Substitutions in a minibinder against a bacterial lysozyme

The target is a bacterial lysozyme with this sequence: MGYGYLIPKNEWDIYKNGITKEIAEELFLRKVPRFQENVQSKIKVDINQNQFDALVLLCYNIGEGNFNSSSVLKLVNGGSAPVYGNNIDNAWLAWNKSQGKVMQGIIKRRKCELNVYHKGVYEKW

The starting design is a 92-residue minibinder: MLSEKAEKVFEEALRDEIIRRALKAVAEALKKAREKGVSEEKVVEIFKEAVLALYQPFAASYGDSSLFEEFKKEFEKNPREVIRRILERLRQ

Co-folded model of the target and the binder:
Amino acid sequence: MGYGYLIPKNEWDIYKNGITKEIAEELFLRKVPRFQENVQSKIKVDINQNQFDALVLLCYNIGEGNFNSSSVLKLVNGGSAPVYGNNIDNAWLAWNKSQGKVMQGIIKRRKCELNVYHKGVYEKW
Amino acid sequence: MLSEKAEKVFEEALRDEIIRRALKAVAEALKKAREKGVSEEKVVEIFKEAVLALYQPFAASYGDSSLFEEFKKEFEKNPREVIRRILERLRQ
């Protein structure tokens, strides 16, 4: 049950009524296997558990279609994304907008995901 | 042919300063690559990949998956015309 504290902080504010915390965690855990299966099916290289977890979080947040064609996935699989300097952080942090506008809350979420990816640090965001 | 919504969102992306700077840098690098003998076909493909990689998160931020897919299909169908439009907008 390593995913309970992976619920994004902005979604957590919606669920902060106390009685919904256990329900919110159960709903998240019901959805996770779908995104785990998608990420597992698209990764072509060996990665560790914290890298896998971070990719699942990104896939959950941006959607399977977006993840599957993303520069992030391409870089993980050893491909190139020159517009991002072949730097996975740049490709990851490009997912930072709502309706064409940069959103600081989304940037914070991407940075927390990258901490999981690089360091295995599972923080609330 | 892009839908009206897809056209508007693409034009908004070409007003984004980060996207504009990235595409200008790619265009300059590809101009130099052509001078060193890289084929026109390869230059077009590299520019297309750069544009799609930059545009995908922007288009996705509108919550409508058809926006990126329409643009991608149009780019694949008419790559030189899409590139011409982009380069024209970058000069403005």
């Amino acid at each position: 049950m390593g995913y309970g504290y992976l619920i994004p902080k902005n979604e957590w504010d919606i669920y902060k009524n106390g009685i919904t915390k256990e329900i919110a965690e159960e709903l998240f855990l019901r959805k996770v296997p779908r995104f785990q299966e998608n990420v597992q099916s698209k990764i072509k290289v060996d990665i560790n558990q914290n890298q896998f977890d971070a990719l699942v979080l990104l896939c959950y947040n941006i959607g399977e279609g977006n993840f599957n064609s993303s520069s992030v996935l391409k870089l993980v699989n050893g491909g190139s994304a020159p517009v991002y300097g072949n730097n996975i952080d740049n490709a990851w942090l490009a997912w930072n907008k709502s309706q064409g506008k940069v959103m600081q809350g989304i940037i914070k979420r991407r940075k927390c995901e990258l901490n999981v990816y690089h360091k295995g640090v599972y923080e609330k965001w | 042919m892009l839908s009206e919504k897809a056209e508007k969102v693409f034009e908004e992306a070409l007003r984004d300063e980060i996207i504009r700077r990235a595409l200008k840098a790619v265009a300059e690098a590809l101009k130099k690559a052509r001078e060193k003998g890289v084929s026109e076909e390869k230059v077009v493909e590299i520019f297309k990949e750069a544009v799609l990689a930059l545009y995908q998160p922007f288009a996705a931020s509108y919550g409508d998956s058809s926006l990126f897919e329409e643009f991608k299909k149009e780019f694949e169908k008419n790559p030189r015309e899409v590139i011409r439009r982009i380069l024209e907008r970058l000069r403005q």

All structures and outcomes described here are computed predictions, and none has been checked by experiment.

1. Would swapping the starting design for the E74F candidate improve predicted binding to the target? No, it is a setback. Binder Glu74, in helix 4, has no steady contact with the target, and neither does the phenylalanine that replaces it. Trading a charged side chain for a large aromatic one may suit the binder's own fold less well, but the contacts do not explain the result.

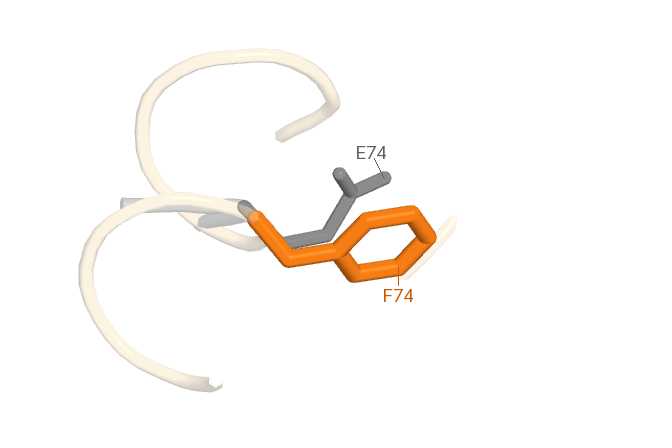
Close-up of E74F, with the old side chain gray and the new one orange; target residues, blue in close-ups, are too distant to be drawn here. These views use one predicted model apiece and draw its polar contacts as dashes; the text counts only contacts that most of the models share.

2. Is predicted binding diminished in the R85E candidate? Yes, greatly. Binder Arg85 lies in helix 5 without lasting contact with the target, yet with glutamate there the binder can no longer be placed reliably. Reversing the charge might upset electrostatic interactions within the binder, though no lost target contact of Arg85 accounts for the drop.

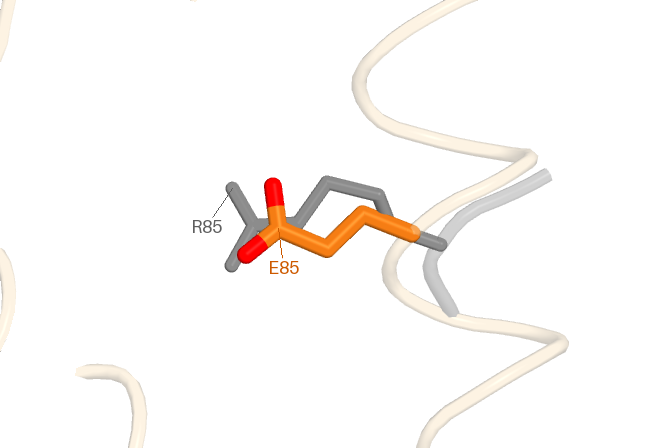
Close-up of R85E, with no target residue near enough to be drawn.

3. Is it true that A53I/F68L would leave binding unaffected? No, predicted binding would drop sharply. Binder Ala53, in helix 3, makes a backbone hydrogen bond to target Tyr84, while binder Phe68, in helix 4, only grazes target Ser69. The candidate has no dependable bound arrangement. A branched isoleucine might crowd the hydrogen bond, or leucine might fill the space of Phe68 poorly, but the effects cannot be separated.

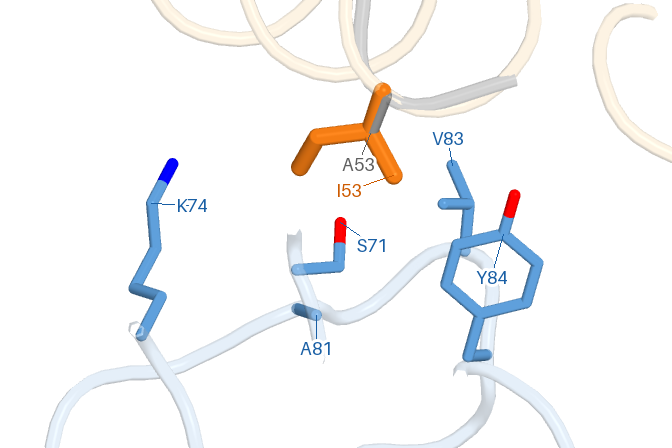
A53I laid onto the earlier design's pose, with target Ser71, Lys74, Ala81, Val83 and Tyr84.

4. Would replacing the working design with the Y62L candidate be expected to improve binding? No, the prediction is a step back. Binder Tyr62, in helix 3, rests against target Gln99 and Gly100. Leucine still meets these residues, but nearby binder Phe58 loses its contact with target Gly100. The broad tyrosine ring may therefore help seat this part of the helix against the target loop in a way that leucine cannot.

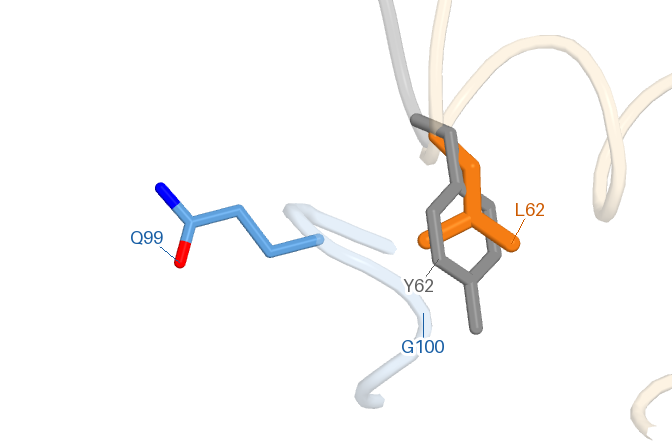
Close-up of Y62L beside target Gln99 and Gly100.

5. Is modelled binding weaker in the F58L/S61L candidate? Yes, much weaker. In helix 3, binder Phe58 lies against target Lys97 and Gly100. Binder Ser61 nestles against target Lys97 and Ser98, shares a backbone-to-backbone hydrogen bond with Gln99, and hydrogen-bonds to the backbone of Gly100. With both leucines in place, the binding position becomes uncertain. Leucine has no hydroxyl and is probably too bulky for the serine's site, although losing the Phe58 ring may also contribute.

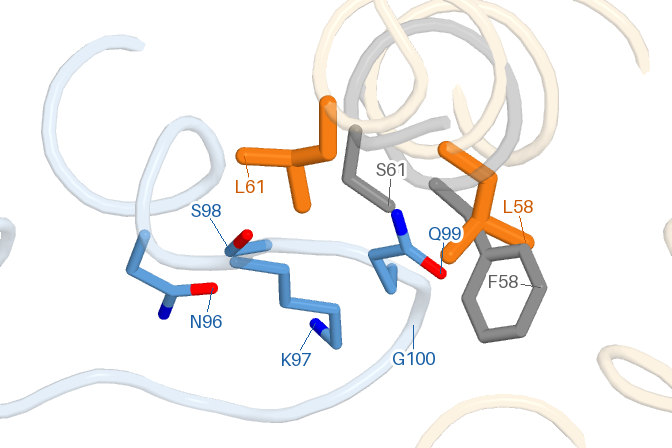
F58L/S61L laid onto the earlier design's pose, with target Asn96, Lys97, Ser98, Gln99 and Gly100.

6. Is it true that R34L would make no difference to binding? No, predicted binding would rise. Binder position 34, in helix 2, makes no steady target contact as either arginine or leucine, so the gain has no direct explanation at the interface. Leucine suits helices and may improve packing within the binder. R34L is carried forward into the working design.

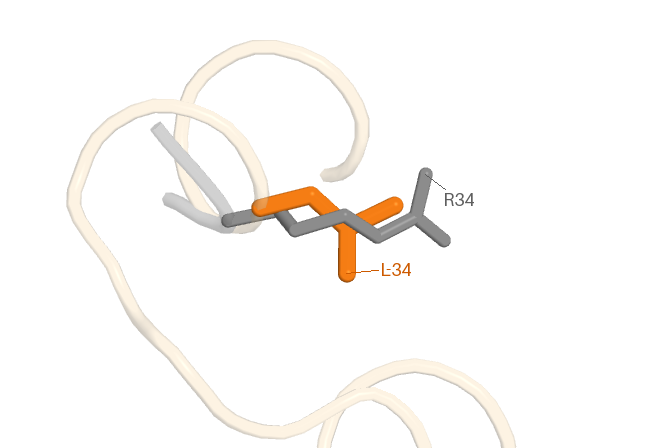
Close-up of R34L, with no target residue within drawing distance.

7. Would exchanging the working design for the A50D/S61V candidate improve predicted binding? No, it is a large setback. Binder Ala50, in helix 3, just brushes target Val83, and binder Ser61 is hydrogen-bonded to the target loop at Gln99 and Gly100. No trustworthy complex emerges for the candidate. Aspartate would bring a charge near a nonpolar valine, while Val61 would put a branched hydrocarbon where the hydroxyl sits. Either could be responsible.

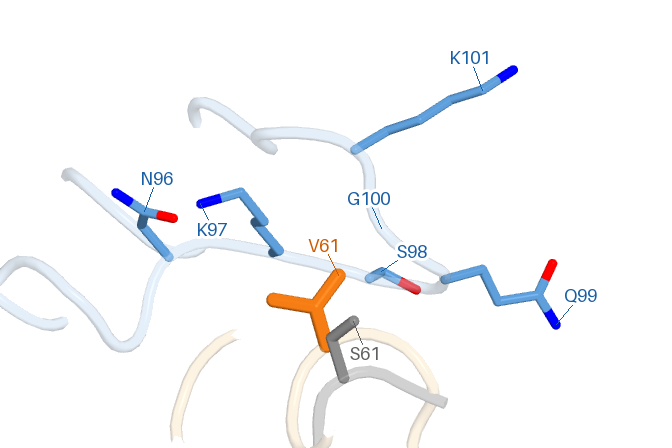
S61V laid onto the earlier design's pose, with the target stretch from Asn96 to Lys101.

8. Is predicted binding diminished in the V38A candidate? No, it is enhanced. Binder Val38 sits in a loop, and neither it nor the smaller alanine keeps contact with the target. Removing a branched side chain may let the loop settle more easily, but the contacts offer no explanation. The working design now carries R34L/V38A.

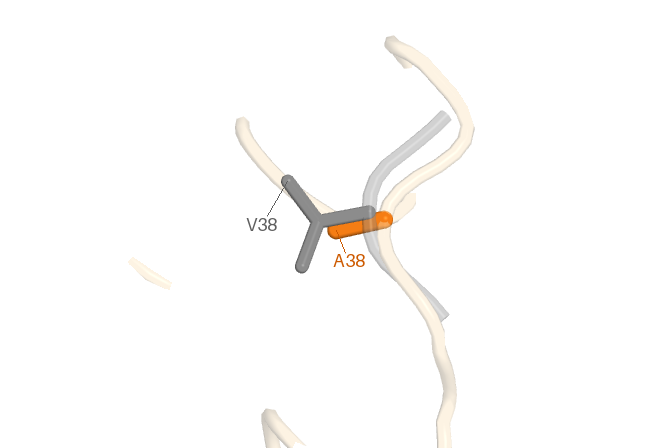
Close-up of V38A, with no target residue close enough to appear.

9. Would binding stay the same with F10L/A53E? No, it is predicted to drop. Binder position 10, in helix 1, stays out of steady contact with the target before and after. Binder Glu53 keeps the backbone hydrogen bond that alanine makes to target Tyr84, and adds a salt bridge to target Lys74 and packing against Ala81 and Val83. Added contacts thus do not guarantee a better design. The cost of partly burying a charge may outweigh them, though this pair does not isolate A53E.

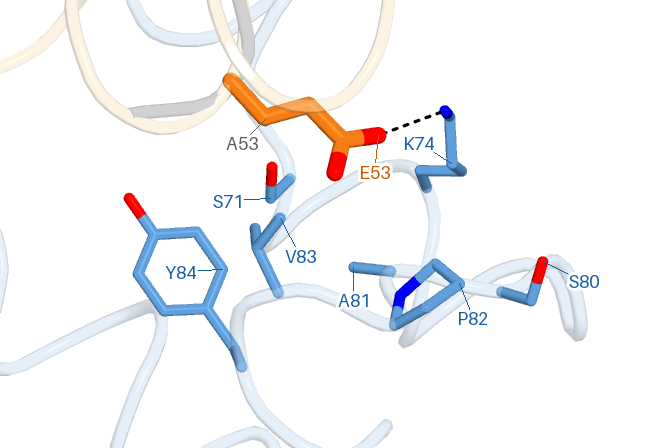
Close-up of A53E among target residues including Lys74, Ala81, Val83 and Tyr84.

10. Would adopting the S61N candidate improve predicted binding? No, it is a severe setback. Binder Ser61 fits closely against the target loop from Lys97 to Gly100, whereas with asparagine the binder finds no convincing placement. Asparagine can also form hydrogen bonds, so polarity alone appears insufficient. This single substitution suggests that the site needs serine's small size and hydroxyl geometry, which also fits the candidates carrying leucine or valine there.

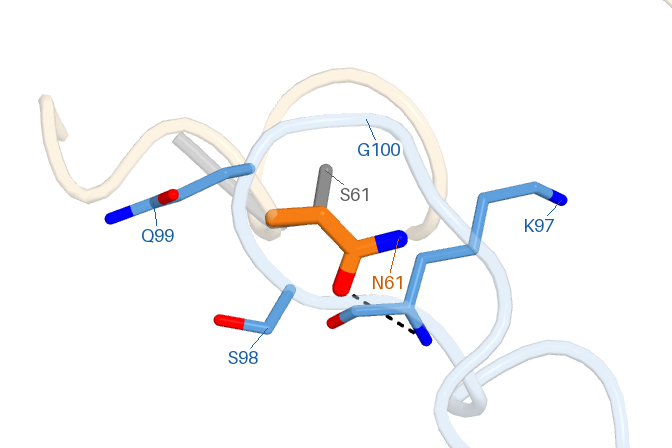
Close-up of S61N with target Lys97, Ser98, Gln99 and Gly100.

11. Is computed binding diminished in the E7Q candidate? No, it is about the same. Binder Glu7, in helix 1, has no lasting target contact, and glutamine gains none. The substitution removes a charge while preserving size and polarity, which this position appears to tolerate. The working design keeps Glu7.

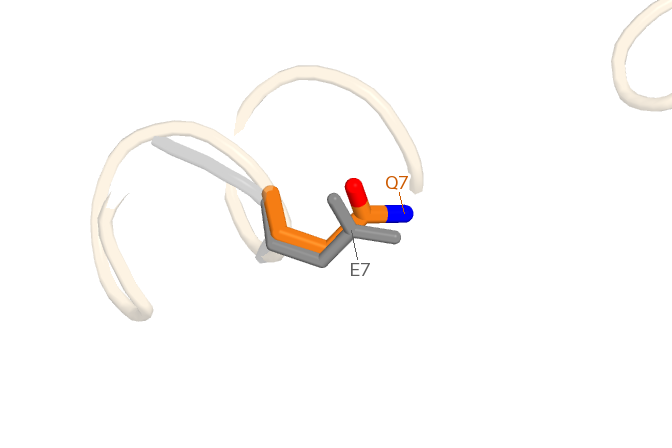
Close-up of E7Q, with no target residue near enough to be shown.

12. Is it true that Q56R/F58P would leave binding unaffected? No, predicted binding would fall steeply. Binder Gln56, in helix 3, hydrogen-bonds to target Ser69 and the backbone of Asn66 and leans on Trp95, while binder Phe58 covers target Lys97 and Gly100. The candidate cannot be positioned with any certainty. Proline lacks the backbone hydrogen that a helix relies on and may distort helix 3, and the longer, charged arginine may not reproduce glutamine's hydrogen bonds. Their separate shares are unknown.

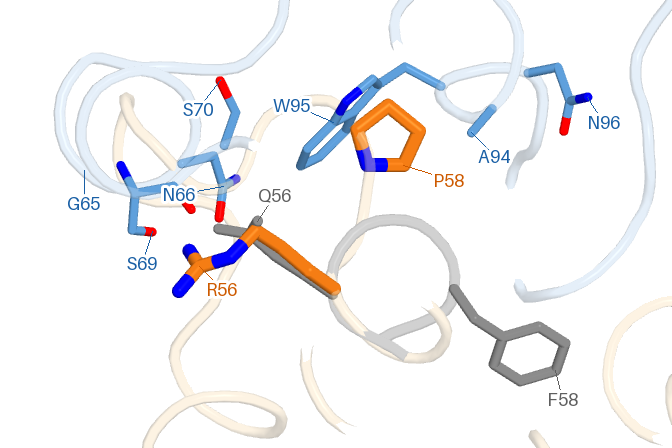
Q56R/F58P laid onto the earlier design's pose, with target residues including Asn66, Ser69, Ala94 and Trp95.

13. Would swapping the working design for the L54F/F58A candidate strengthen modelled binding? No, it is a major step back. Binder Leu54, in helix 3, sits snugly against target Val83 and Tyr84, but the larger phenylalanine only skims them. Binder Ala58 hardly reaches target Lys97 and gives up the contact that Phe58 has with Gly100. Binder Ala22 newly meets target Val83, which hints that the binder has shifted. Looser packing at both substituted sites plausibly explains the loss, with neither tested alone.

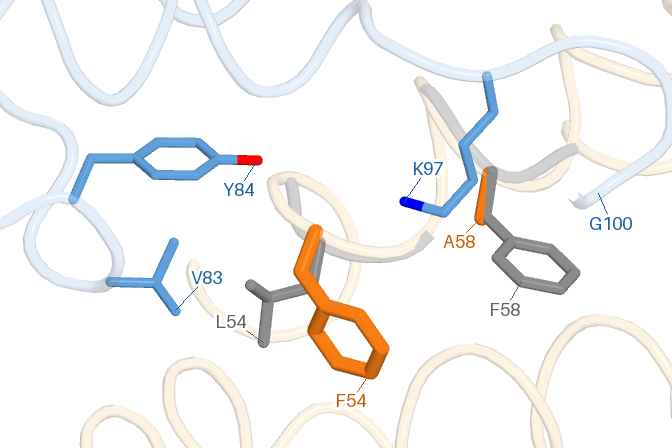
Close-up of L54F/F58A with target Val83, Tyr84, Lys97 and Gly100.

14. Is predicted binding reduced in the Q56T candidate? Yes, it is reduced. Binder Thr56 still rests on target Trp95, as glutamine does, but the hydrogen bonds to target Ser69 and the Asn66 backbone are gone. Threonine is polar too, yet probably too short to reach those partners. Length as well as hydrogen-bonding ability seems to matter here.

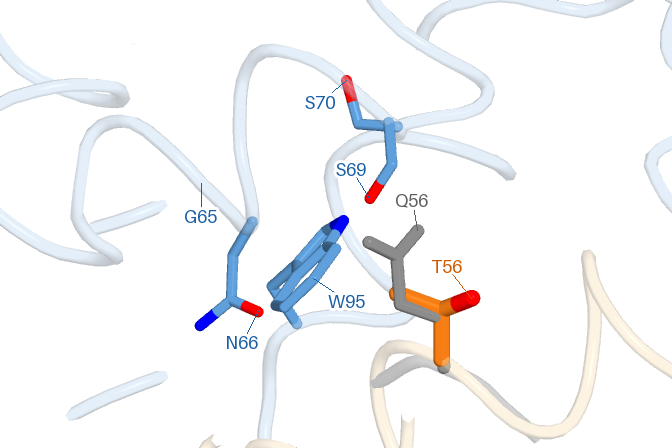
Close-up of Q56T with target Gly65, Asn66, Ser69, Ser70 and Trp95.

15. Would L54I/A60I leave binding as it is? No, a large drop is predicted. In the working design, binder Leu54 contacts target Val83 and Tyr84, and binder Ala60, also in helix 3, lies against target Trp95. The candidate yields no reliable binding geometry. Isoleucine branches next to the backbone, so it may fit differently from leucine at position 54 and crowd the tryptophan at position 60. Neither substitution can be blamed individually.

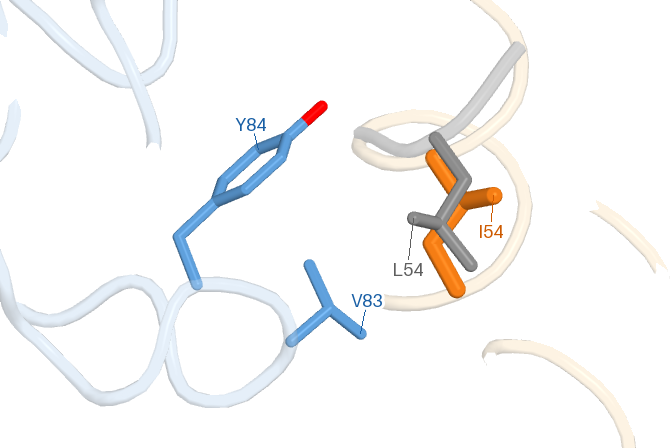
L54I laid onto the earlier design's pose, with target Val83 and Tyr84.

16. Would moving from the working design to the F10L/I18V candidate improve predicted binding? Yes, it is an improvement. Binder positions 10, in helix 1, and 18, in helix 2, have no steady target contact before or after. The smaller hydrophobic side chains may adjust how the binder's helices fit together, but the contacts do not reveal the cause. F10L also appears in the less favorable candidate 9 and is never tried alone, so the credit belongs to the pair. Both join R34L/V38A in the working design.

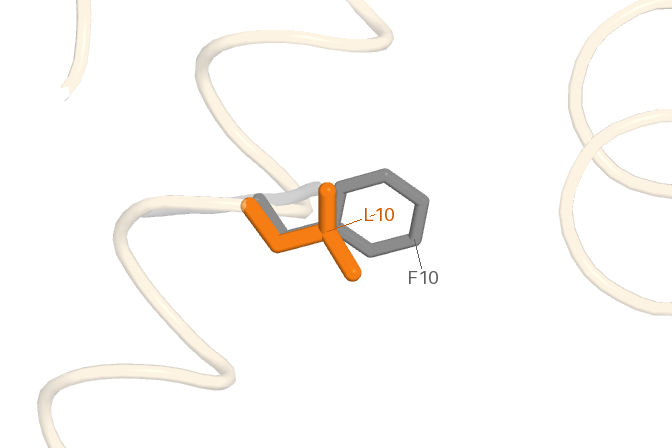
Close-up of F10L, with no target residue close enough to be drawn.

17. Is predicted binding diminished in the L54E/F68Y candidate? Yes, severely. Binder Glu54 still touches target Val83 but loses leucine's contact with Tyr84. Binder Tyr68 makes glancing contact with target Ser69, where Phe68 in the current working design has no steady contact. A charged side chain on a largely hydrophobic patch is a plausible cause, although an effect of F68Y cannot be excluded. Neither substitution is kept.

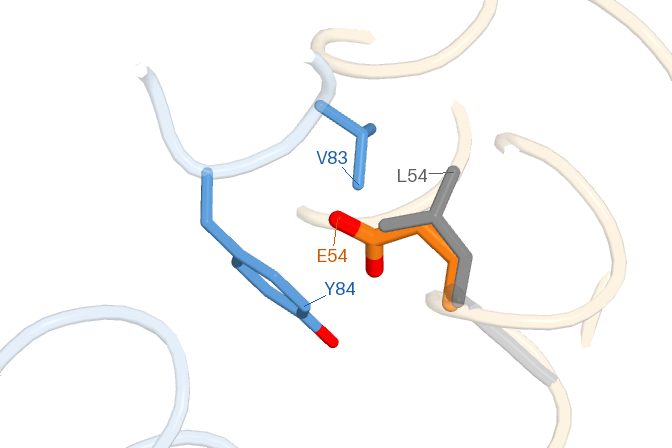
Close-up of L54E with target Val83 and Tyr84.

The best design overall is candidate 16, which carries F10L/I18V/R34L/V38A and is predicted to bind far better than the starting design: MLSEKAEKVLEEALRDEVIRRALKAVAEALKKALEKGASEEKVVEIFKEAVLALYQPFAASYGDSSLFEEFKKEFEKNPREVIRRILERLRQ

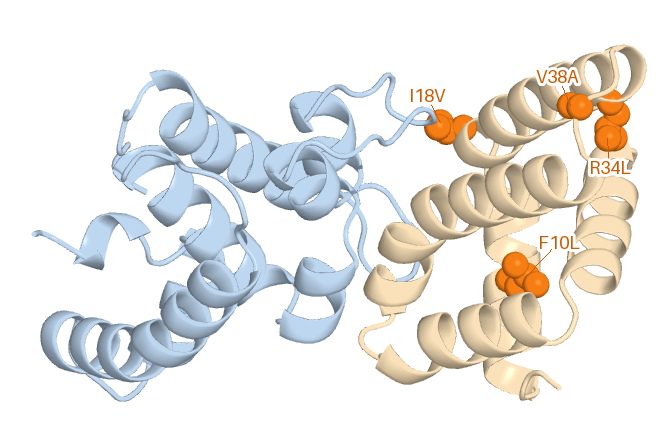
The whole final complex, with the target pale blue, the binder pale orange and the side chains that differ from the start as orange spheres.

The final interface is modelled with confidence and rests on binder helix 3. It preserves the starting contacts and also shows a salt bridge from the unchanged binder Glu49 to target Lys74. None of the retained substitutions makes steady contact with the target, so they may act through the fold that supports this helix. Such positions still need care, since E74F and R85E both lower predicted binding.

Along binder helix 3, the predictions favor leucine at position 54 against target Val83 and Tyr84, with alanine at 53 supplying a backbone hydrogen bond to Tyr84. They favor glutamine at binder position 56, long enough to reach target Asn66 and Ser69, and keep the compact binder Pro57 and Ala60 against target Trp95, although Pro57 is never varied. For the target loop from Lys97 to Gly100, they favor a small, hydrogen-bonding serine at binder position 61, with aromatic rings at 58 and 62.

The clearest changes to avoid in the binder, each tested alone, are enlarging Ser61 to asparagine, shortening Gln56 to threonine and trading Tyr62 for leucine. On the less certain evidence of paired substitutions, the predictions also disfavor acidic side chains at 50, 53 or 54, a differently shaped hydrophobic residue at 54, extra bulk at 53 or 60, and loss of the ring at 58.